Researcher: The target is cyanophycinase from the Microgenomates group, possibly a single domain of it: MNADIIIGESSGAMIVGEFRPTYQNNKTIVTKGLGILKDTIIEAHYTQRDNHQALRDEMKMSGVEYGIGIDNNTGIIIDTKTYPKKYDVVGSGLVELIKKS

The starting binder is a nanobody, numbered sequentially along its chain: QVQLQESGGGLVQAGGSLRLSCKASGITVSDYVMTWYRQAPGKERELVALIAGELLIYTVDSVKGRFTISRDNVQNTVYLEMNNLKPEDTAVYYCNAIGEYNLADYWGQGTQVTVSS

This is the structural model for those sequences.
């Protein structure tokens, strides 16, 4: 069985991962997401707010294998059965999928 | 105070259709991750579908192609269009709103869907 999802850049998209960034007391912590994408954390406004280091920090805090950065006006199309091997990008910006080194 | 009110459930024969509605007050549905869950007798509550932001729509494999989630921001309402219903879709269906940046988690009371063979 296959599933297709479209994940846009909205802050709501971040709940789709196994963990999500949560902002508390002027600090970022990681809390549980819905776990639709296993072993994954997602960060929005990736280029526009220069969240490149934030995503890497969040990956370290949560221990996930994969991070996804999604630009404004951009989405990623995923079949959860083939993720992370295959995915498509839609919209005007970039998606960066990062594997833990 | 936040309220989510489901409606549209009922008894339907296999192959039939229902549309569930979740009317929200106290929150704006477009600011939340809006989700449908269901719970069949003797089973754990399971995710069915979600809608968030401008682009995020997800439905689980067991209902893919049969169920469609949608949102009407003017009516502040989320829908679950259920087609080609099967007896295994029989459950109480719950609307849920999840905070995007916090731990807010609001639930409706549920609406019964019963699919007879």
């Amino acid at each position: 069985m296959n599933a297709d999802i479209i994940i846009g850049e909205s802050s709501g998209a971040m709940i789709v991962g196994e963990f999500r960034p949560t902002y508390q007391n002027n600090k970022t912590i990681v809390t549980k997401g819905l776990g639709i994408l296993k072993d994954t954390i997602i960060e929005a406004h990736y280029t526009q707010r220069d969240n490149h280091q934030a995503l890497r920090d969040e990956m370290k805090m949560s221990g996930v294998e994969y991070g996804i950065g999604i630009d404004n006006n951009t989405g990623i199309i995923i079949d959860t059965k083939t993720y992370p091997k295959k995915y498509d990008v839609v919209g005007s910006g970039l998606v960066e999928l990062i594997k833990k080194s | 105070q936040v309220q989510l009110q489901e409606s549209g459930g009922g008894l339907v024969q296999a192959g039939g259709s229902l549309r569930l509605s979740c009317k929200a007050s106290g929150i704006t549905v477009s600011d939340y991750v809006m989700t449908w869950y269901r719970q069949a007798p003797g089973k754990e509550r399971e995710l069915v579908a979600l809608i968030a932001g401008e682009l995020l729509i997800y439905t689980v494999d067991s209902v893919k192609g049969r169920f469609t989630i949608s949102r009407d921001n003017v009516q502040n309402t989320v829908y679950l269009e259920m087609n080609n219903l099967k007896p295994e879709d029989t459950a109480v269906y719950y609307c849920n709103a999840i905070g995007e940046y916090n731990l807010a988690d609001y639930w409706g009371q549920g609406t019964q869907v019963t699919v007879s063979s």

Modeller: All structures and binding outcomes here are inferred by computation, not observed.

Researcher: The first trial is G53F. Gly53, in the binder's CDR2, only grazes the target's Ser10. What does a phenyl ring do there?

Modeller: The variant ranks far lower than the starting design, which remains the incumbent. It has no reliable docked arrangement. Glycine may allow a close approach or a backbone turn that phenylalanine cannot.

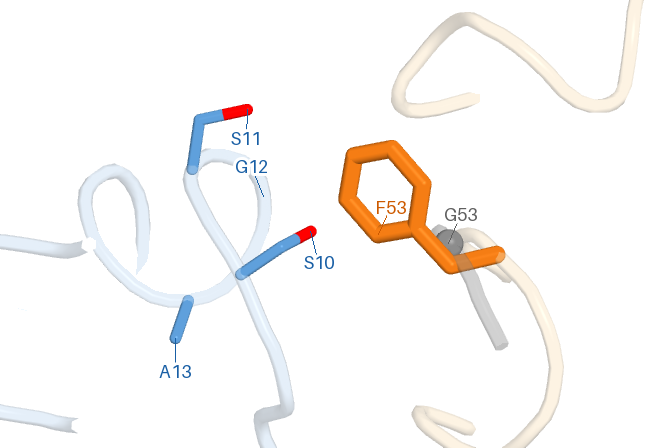
G53F near target Ser10 to Ala13, with the old side chain gray, the new one orange and target residues blue. Dashes in these pictures mark polar contacts in a single prediction; only those that persist from model to model count as bonds in the text.

Researcher: What about A52L? The neighbouring Ala52 rests against Gly12 in a target helix.

Modeller: That ranks lower, and its placement is uncertain. Glycine leaves the helix backbone exposed, so the binder probably sits too close to accommodate leucine.

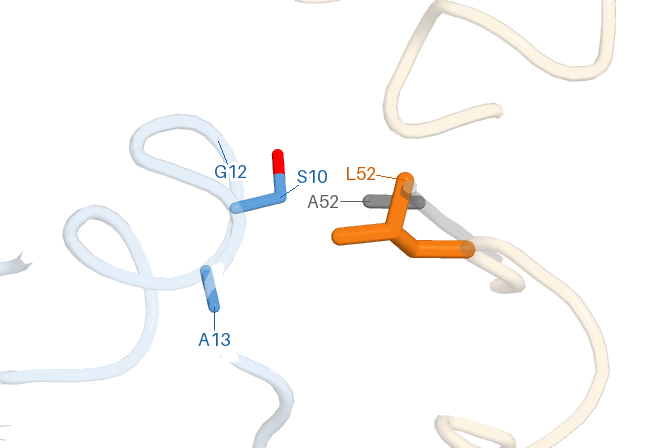
A52L beside target Ser10, Gly12 and Ala13.

Researcher: In CDR3, Ile98 brushes the target's Ile15, Arg20 and Leu34. How does I98L fare?

Modeller: It is expected to reduce affinity sharply, and no dependable complex emerges. Such light contacts don't explain so large a loss. Isoleucine's branching near the backbone may help shape the loop.

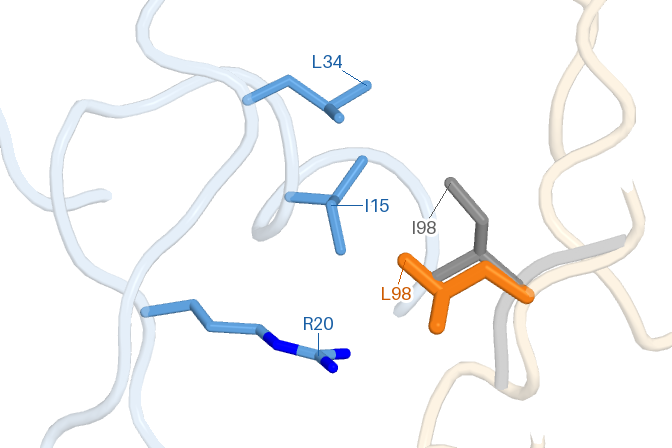
I98L overlaid on the earlier design's pose, with target Ile15, Arg20 and Leu34.

Researcher: Y101D replaces a CDR3 tyrosine that lies against the target's Ser11, Met14 and Tyr23.

Modeller: The design ranks lower. Asp101 makes no lasting contact with the target, probably because a short, charged side chain cannot cover the largely nonpolar surface the ring did.

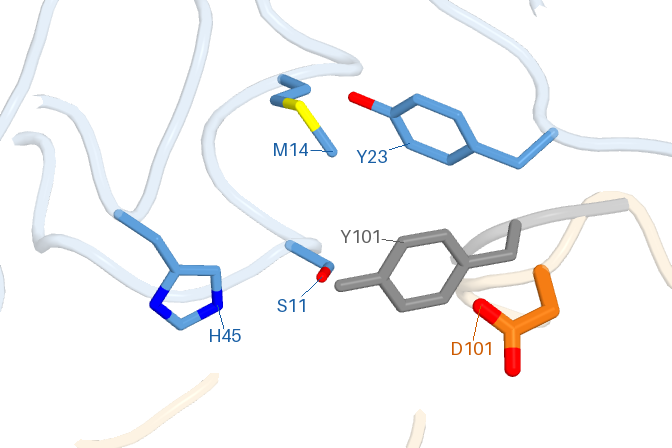
Y101D with target Ser11, Met14, Tyr23 and His45.

Researcher: The binder's Glu100 touches the target's Ser11 and Gly12, and its backbone hydrogen-bonds to target Arg20. What happens with E100R?

Modeller: Reduced affinity is expected, and the binder's position becomes doubtful. Arginine may be too long for this spot, and its positive charge may be unwelcome near Arg20.

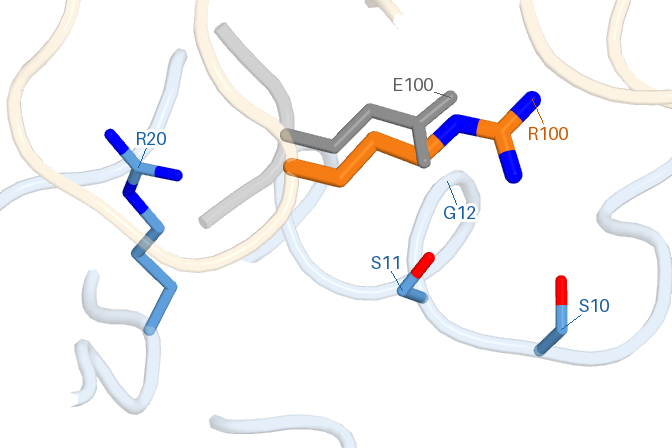
E100R with target Ser10, Ser11, Gly12 and Arg20.

Researcher: A52G removes the binder methyl group that meets the target's Gly12.

Modeller: It ranks about level, so the incumbent stays. Gly52 has no persistent target contact, while the binder's Glu100 gains a hydrogen bond to the Gly12 backbone. Given the leucine result, smallness seems to matter more here than the methyl's contact.

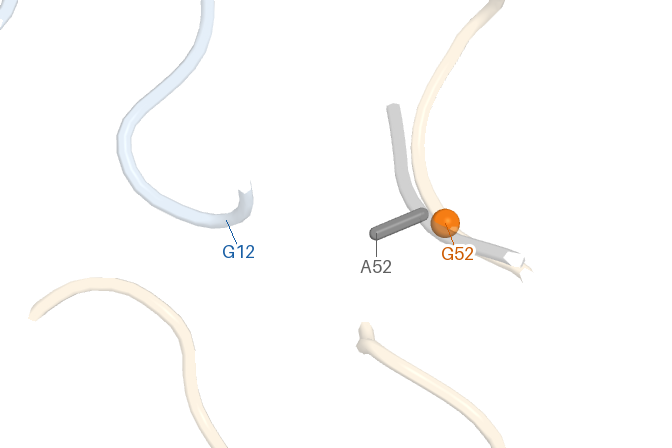
A52G opposite target Gly12.

Researcher: And L56H? Leu56, in CDR2, leans on Val16 of the target helix.

Modeller: That ranks much lower, with no trustworthy binding geometry. A flat, polar ring is likely a poor replacement for leucine against a hydrophobic side chain.

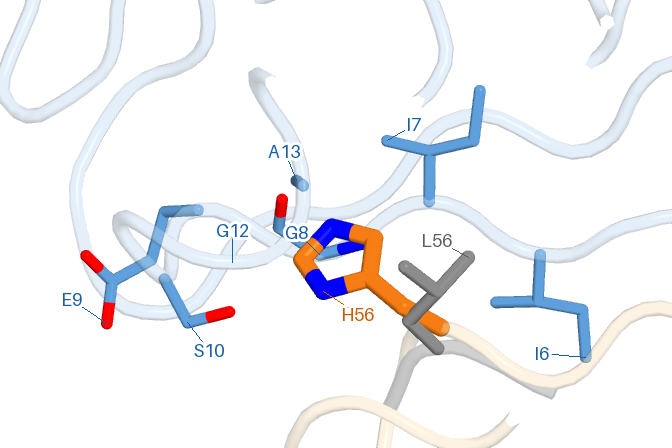
L56H overlaid on the earlier design's pose, with target Ile6 to Ser10, Gly12 and Ala13.

Researcher: Asn102 in CDR3 hydrogen-bonds through its backbone to the target's Arg20. What does N102D do?

Modeller: It is expected to enhance affinity and becomes the incumbent. Asp102 keeps the same backbone bond, so the contacts don't account for the gain. A negative charge near Arg20 could help, although no salt bridge appears.

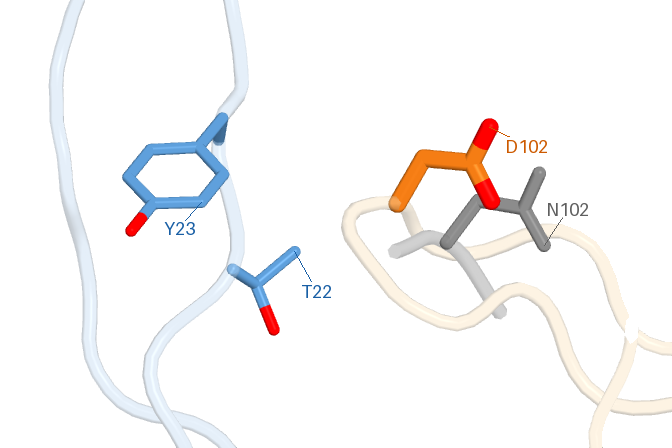
N102D with target Thr22 and Tyr23.

Researcher: With Asp102 in place, consider G53Y, at the glycine that skims the target's Ser10.

Modeller: The ranking falls far below the incumbent's, and the complex cannot be placed with confidence. Both aromatic substitutions fare alike, suggesting that this position lacks room for a ring or needs glycine's flexibility.

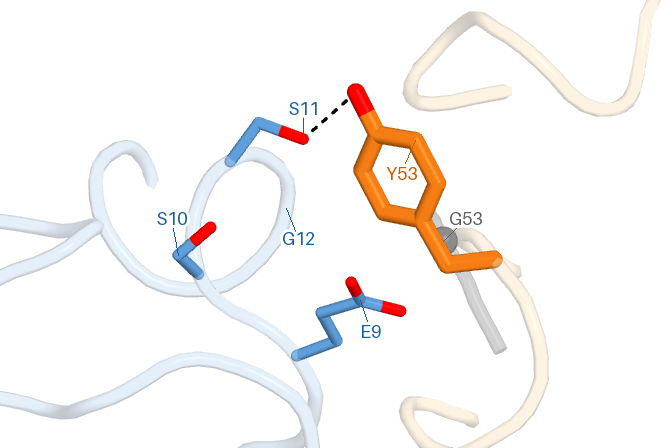
G53Y with target Glu9 to Gly12.

Researcher: E100D shortens the acid that sits against the target's Ser11 and Gly12.

Modeller: It ranks lower. Asp100 touches and hydrogen-bonds to Ser11 and makes a backbone bond to Arg20, but loses Gly12. The binder's Leu55 trades target Gly8 for Ile7 and Glu9, while Val33 loses target Gly12 and Leu56 loses target Ile5. The shorter reach may disturb the fit by more than the new bonds repay.

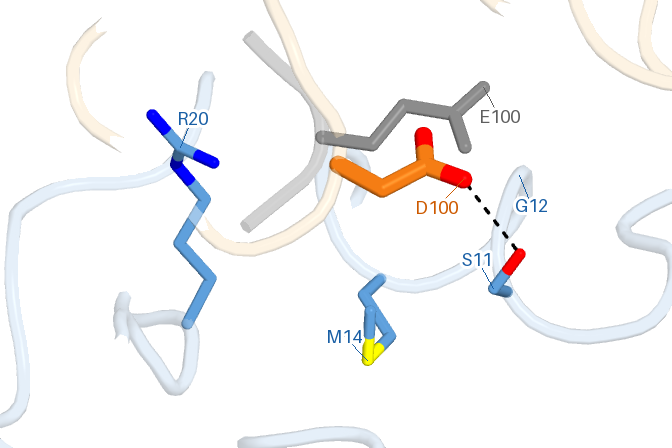
E100D with target Ser11, Gly12, Met14 and Arg20.

Researcher: E100Q keeps the length of that glutamate, against the same Ser11 and Gly12, but removes its charge.

Modeller: Expected affinity is essentially unchanged, and Glu100 stays. Gln100 retains both contacts and has the backbone bond to the target's Arg20. Size and shape therefore seem more important here than negative charge.

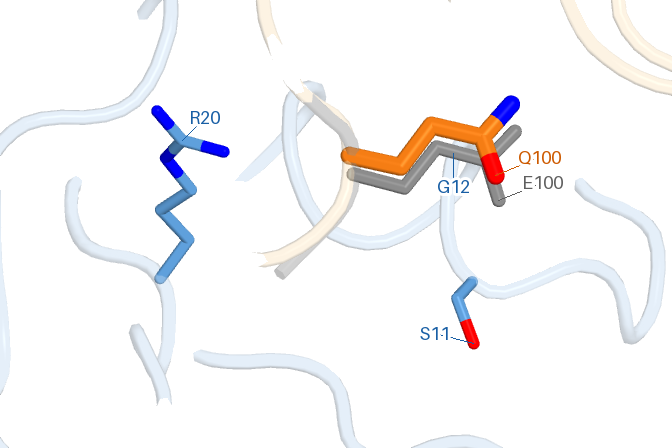
E100Q with target Ser11, Gly12 and Arg20.

Researcher: Tyr58 in CDR2 covers the target's Ile5 and Ile36. How does Y58K compare?

Modeller: A large reduction in affinity is expected, and the docking is unreliable. Two isoleucines suit a broad aromatic face, which a flexible, charged lysine probably cannot replace.

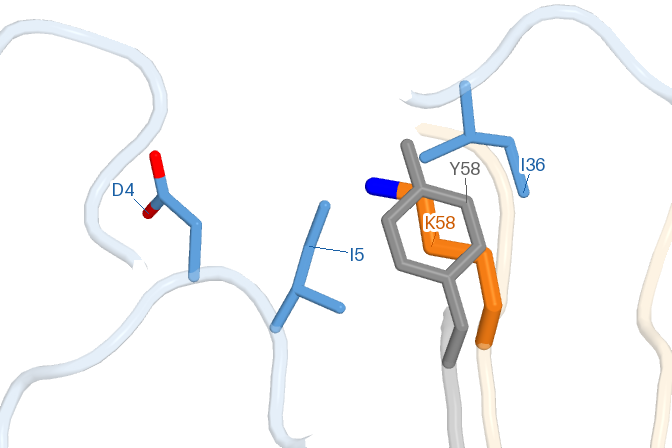
Y58K with target Asp4, Ile5 and Ile36.

Researcher: What of L56Y? In the incumbent, Leu56 contacts the target's Ile5 as well as Val16.

Modeller: This ranks far lower, without a well-defined binding position. Taken with histidine, it suggests that the patch favors a compact aliphatic side chain over a rigid ring bearing polar atoms.

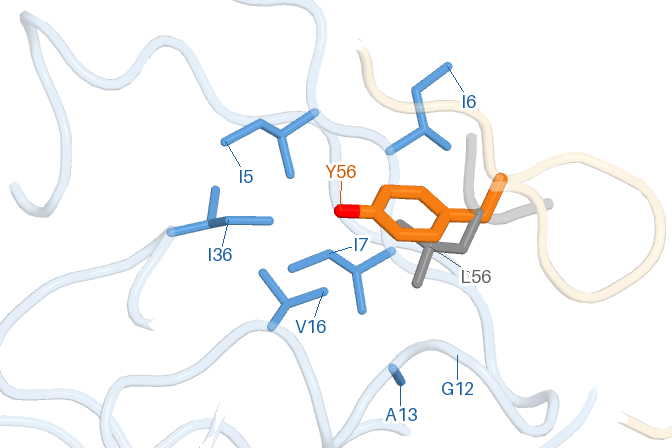
L56Y with target Ile5 to Ile7, Gly12, Ala13, Val16 and Ile36.

Researcher: E100Y puts a ring where the glutamate meets the target's Ser11 and Gly12.

Modeller: The variant ranks lower. Tyr100 keeps both contacts and makes the backbone bond to target Arg20, so no missing contact explains it. Among the replacements, only glutamine holds level, which points to a preference for glutamate's dimensions.

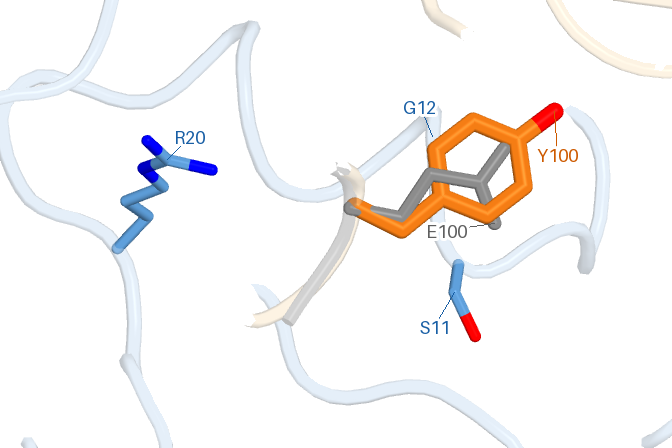
E100Y with target Ser11, Gly12 and Arg20.

Researcher: In CDR1, Val33 sits against Gly12 and Ile15 of the target helix. What comes of V33N?

Modeller: It ranks higher and is carried forward with N102D. Asn33 keeps Ile15 but gives up Gly12. The binder's Leu50 now meets target Ile15 and Leu34, and its Ile98 settles against Ile15, while Leu55 loses target Gly8 and Leu56 loses target Ile5. Asparagine adds no hydrogen bond to the target, so the benefit may come from better seating of these hydrophobic neighbours.

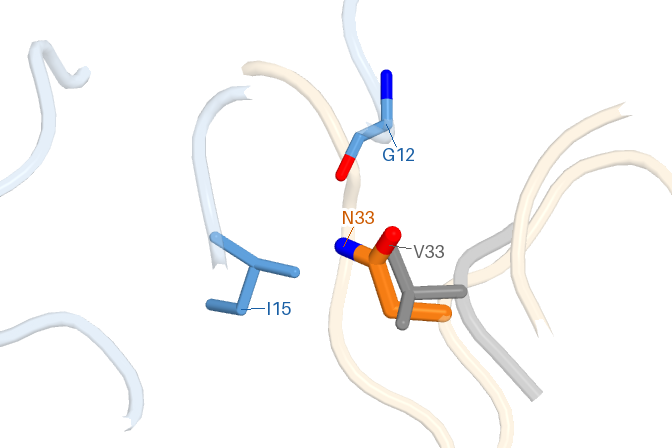
V33N with target Gly12 and Ile15.

Researcher: Now that the binder's Ile98 rests on the target's Ile15, what does I98Y do?

Modeller: It is expected to reduce affinity. The binder shifts, and Tyr98 reaches the target's Met14, Ile15, Arg20 and Pro21, hydrogen-bonding to the Pro21 backbone. Binder Leu47 gains target Leu34, and Glu100 bonds to the target backbone at Gly12 and Ala13. However, Leu56 loses target Val16, Gly99 loses its bond to target Arg20, and Tyr101 loses target Ser11. The ring's extra contacts seem not to compensate for the displacement.

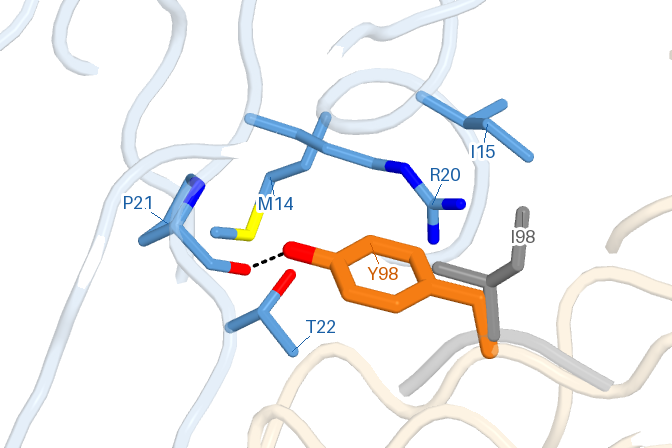
I98Y with the old binder overlaid on the new pose, beside target Met14, Ile15 and Arg20 to Thr22.

Researcher: And I98D, replacing the same isoleucine against the target's Ile15?

Modeller: That ranks far lower and yields no credible arrangement. Burying a charge against Ile15 would be costly, but leucine also fared badly, so isoleucine's particular shape probably matters along with its hydrophobicity.

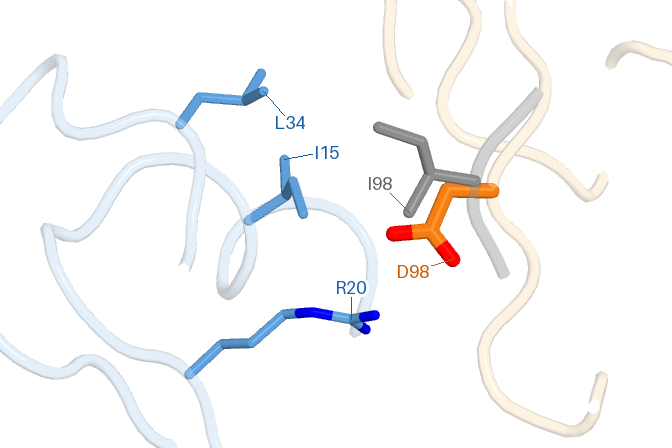
I98D overlaid on the earlier design's pose, with target Ile15, Arg20 and Leu34.

Researcher: Gly99 in CDR3 makes a backbone hydrogen bond to the target's Arg20. What about G99Q?

Modeller: Enhanced affinity is expected, making this the incumbent. Gln99 loses that bond and hardly contacts Arg20. The binder's Tyr101, though, gains target Pro21 and a hydrogen bond to target Glu43, and Leu47 gains target Leu34. Ile98 lets go of target Ile15, and Tyr101 of target Ser11. The substitution probably acts indirectly, by reshaping CDR3.

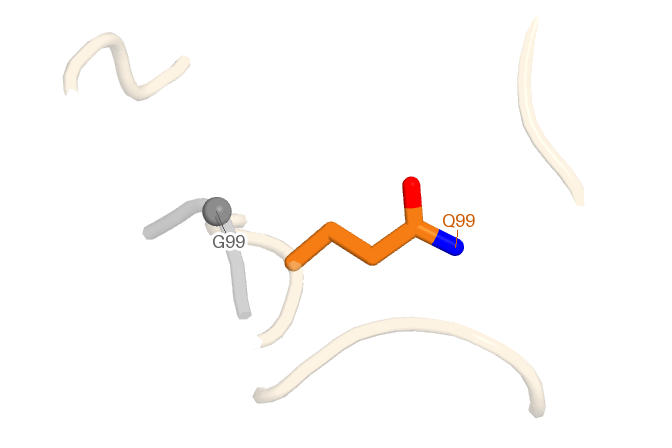
G99Q, with no target residue near enough to be drawn.

Researcher: Which design is best overall?

Modeller: The one carrying V33N+G99Q+N102D. It ranks far higher than the start, although its predicted interface is only moderately confident.

Its sequence is: QVQLQESGGGLVQAGGSLRLSCKASGITVSDYNMTWYRQAPGKERELVALIAGELLIYTVDSVKGRFTISRDNVQNTVYLEMNNLKPEDTAVYYCNAIQEYDLADYWGQGTQVTVSS

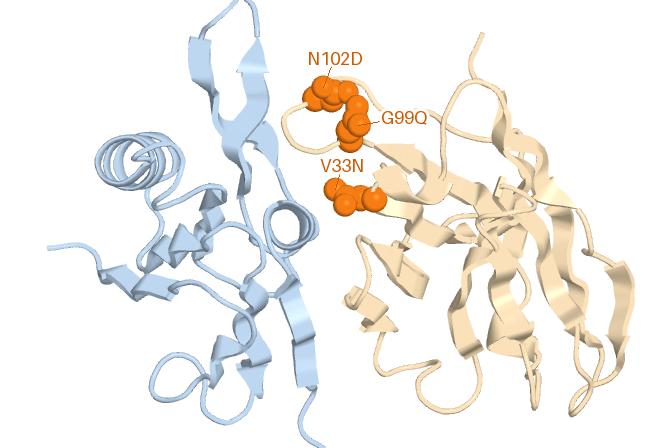
The final complex, with the target pale blue, the binder pale orange and the substituted side chains as orange spheres.

Researcher: What does this target want from a binder?

Modeller: The predictions favor hydrophobic cover for the target's helix and the nonpolar residues around it. Binder Leu47 and Leu50 share target Leu34 and reach Ile36 and Ile15 respectively. Aliphatic Leu56 meets target Ile7 and Val16, and aromatic Tyr58 meets target Ile6 and Ile36. Asparagine is favored over valine at binder position 33, beside target Ile15.

In CDR3, they favor isoleucine at 98, glutamine at 99, and glutamate or glutamine at 100, by target Ser11. Tyr101 spans target Met14, Pro21, Tyr23 and His45, with hydrogen bonds to Glu43 and the Tyr23 backbone. Aspartate is preferred at 102, whose backbone bonds to target Arg20. In the framework, Lys64 forms a salt bridge with target Asp4. Binder Glu54 and Asp61 lie near like charges, target Glu9 and Asp4, but neither was varied.

The predictions argue against bulk at binder positions 52 and 53, polar rings at 56, charged replacements for Tyr58 or Tyr101, and side chains shorter or bulkier than glutamate at 100. At 98, even a change as conservative as leucine is disfavored.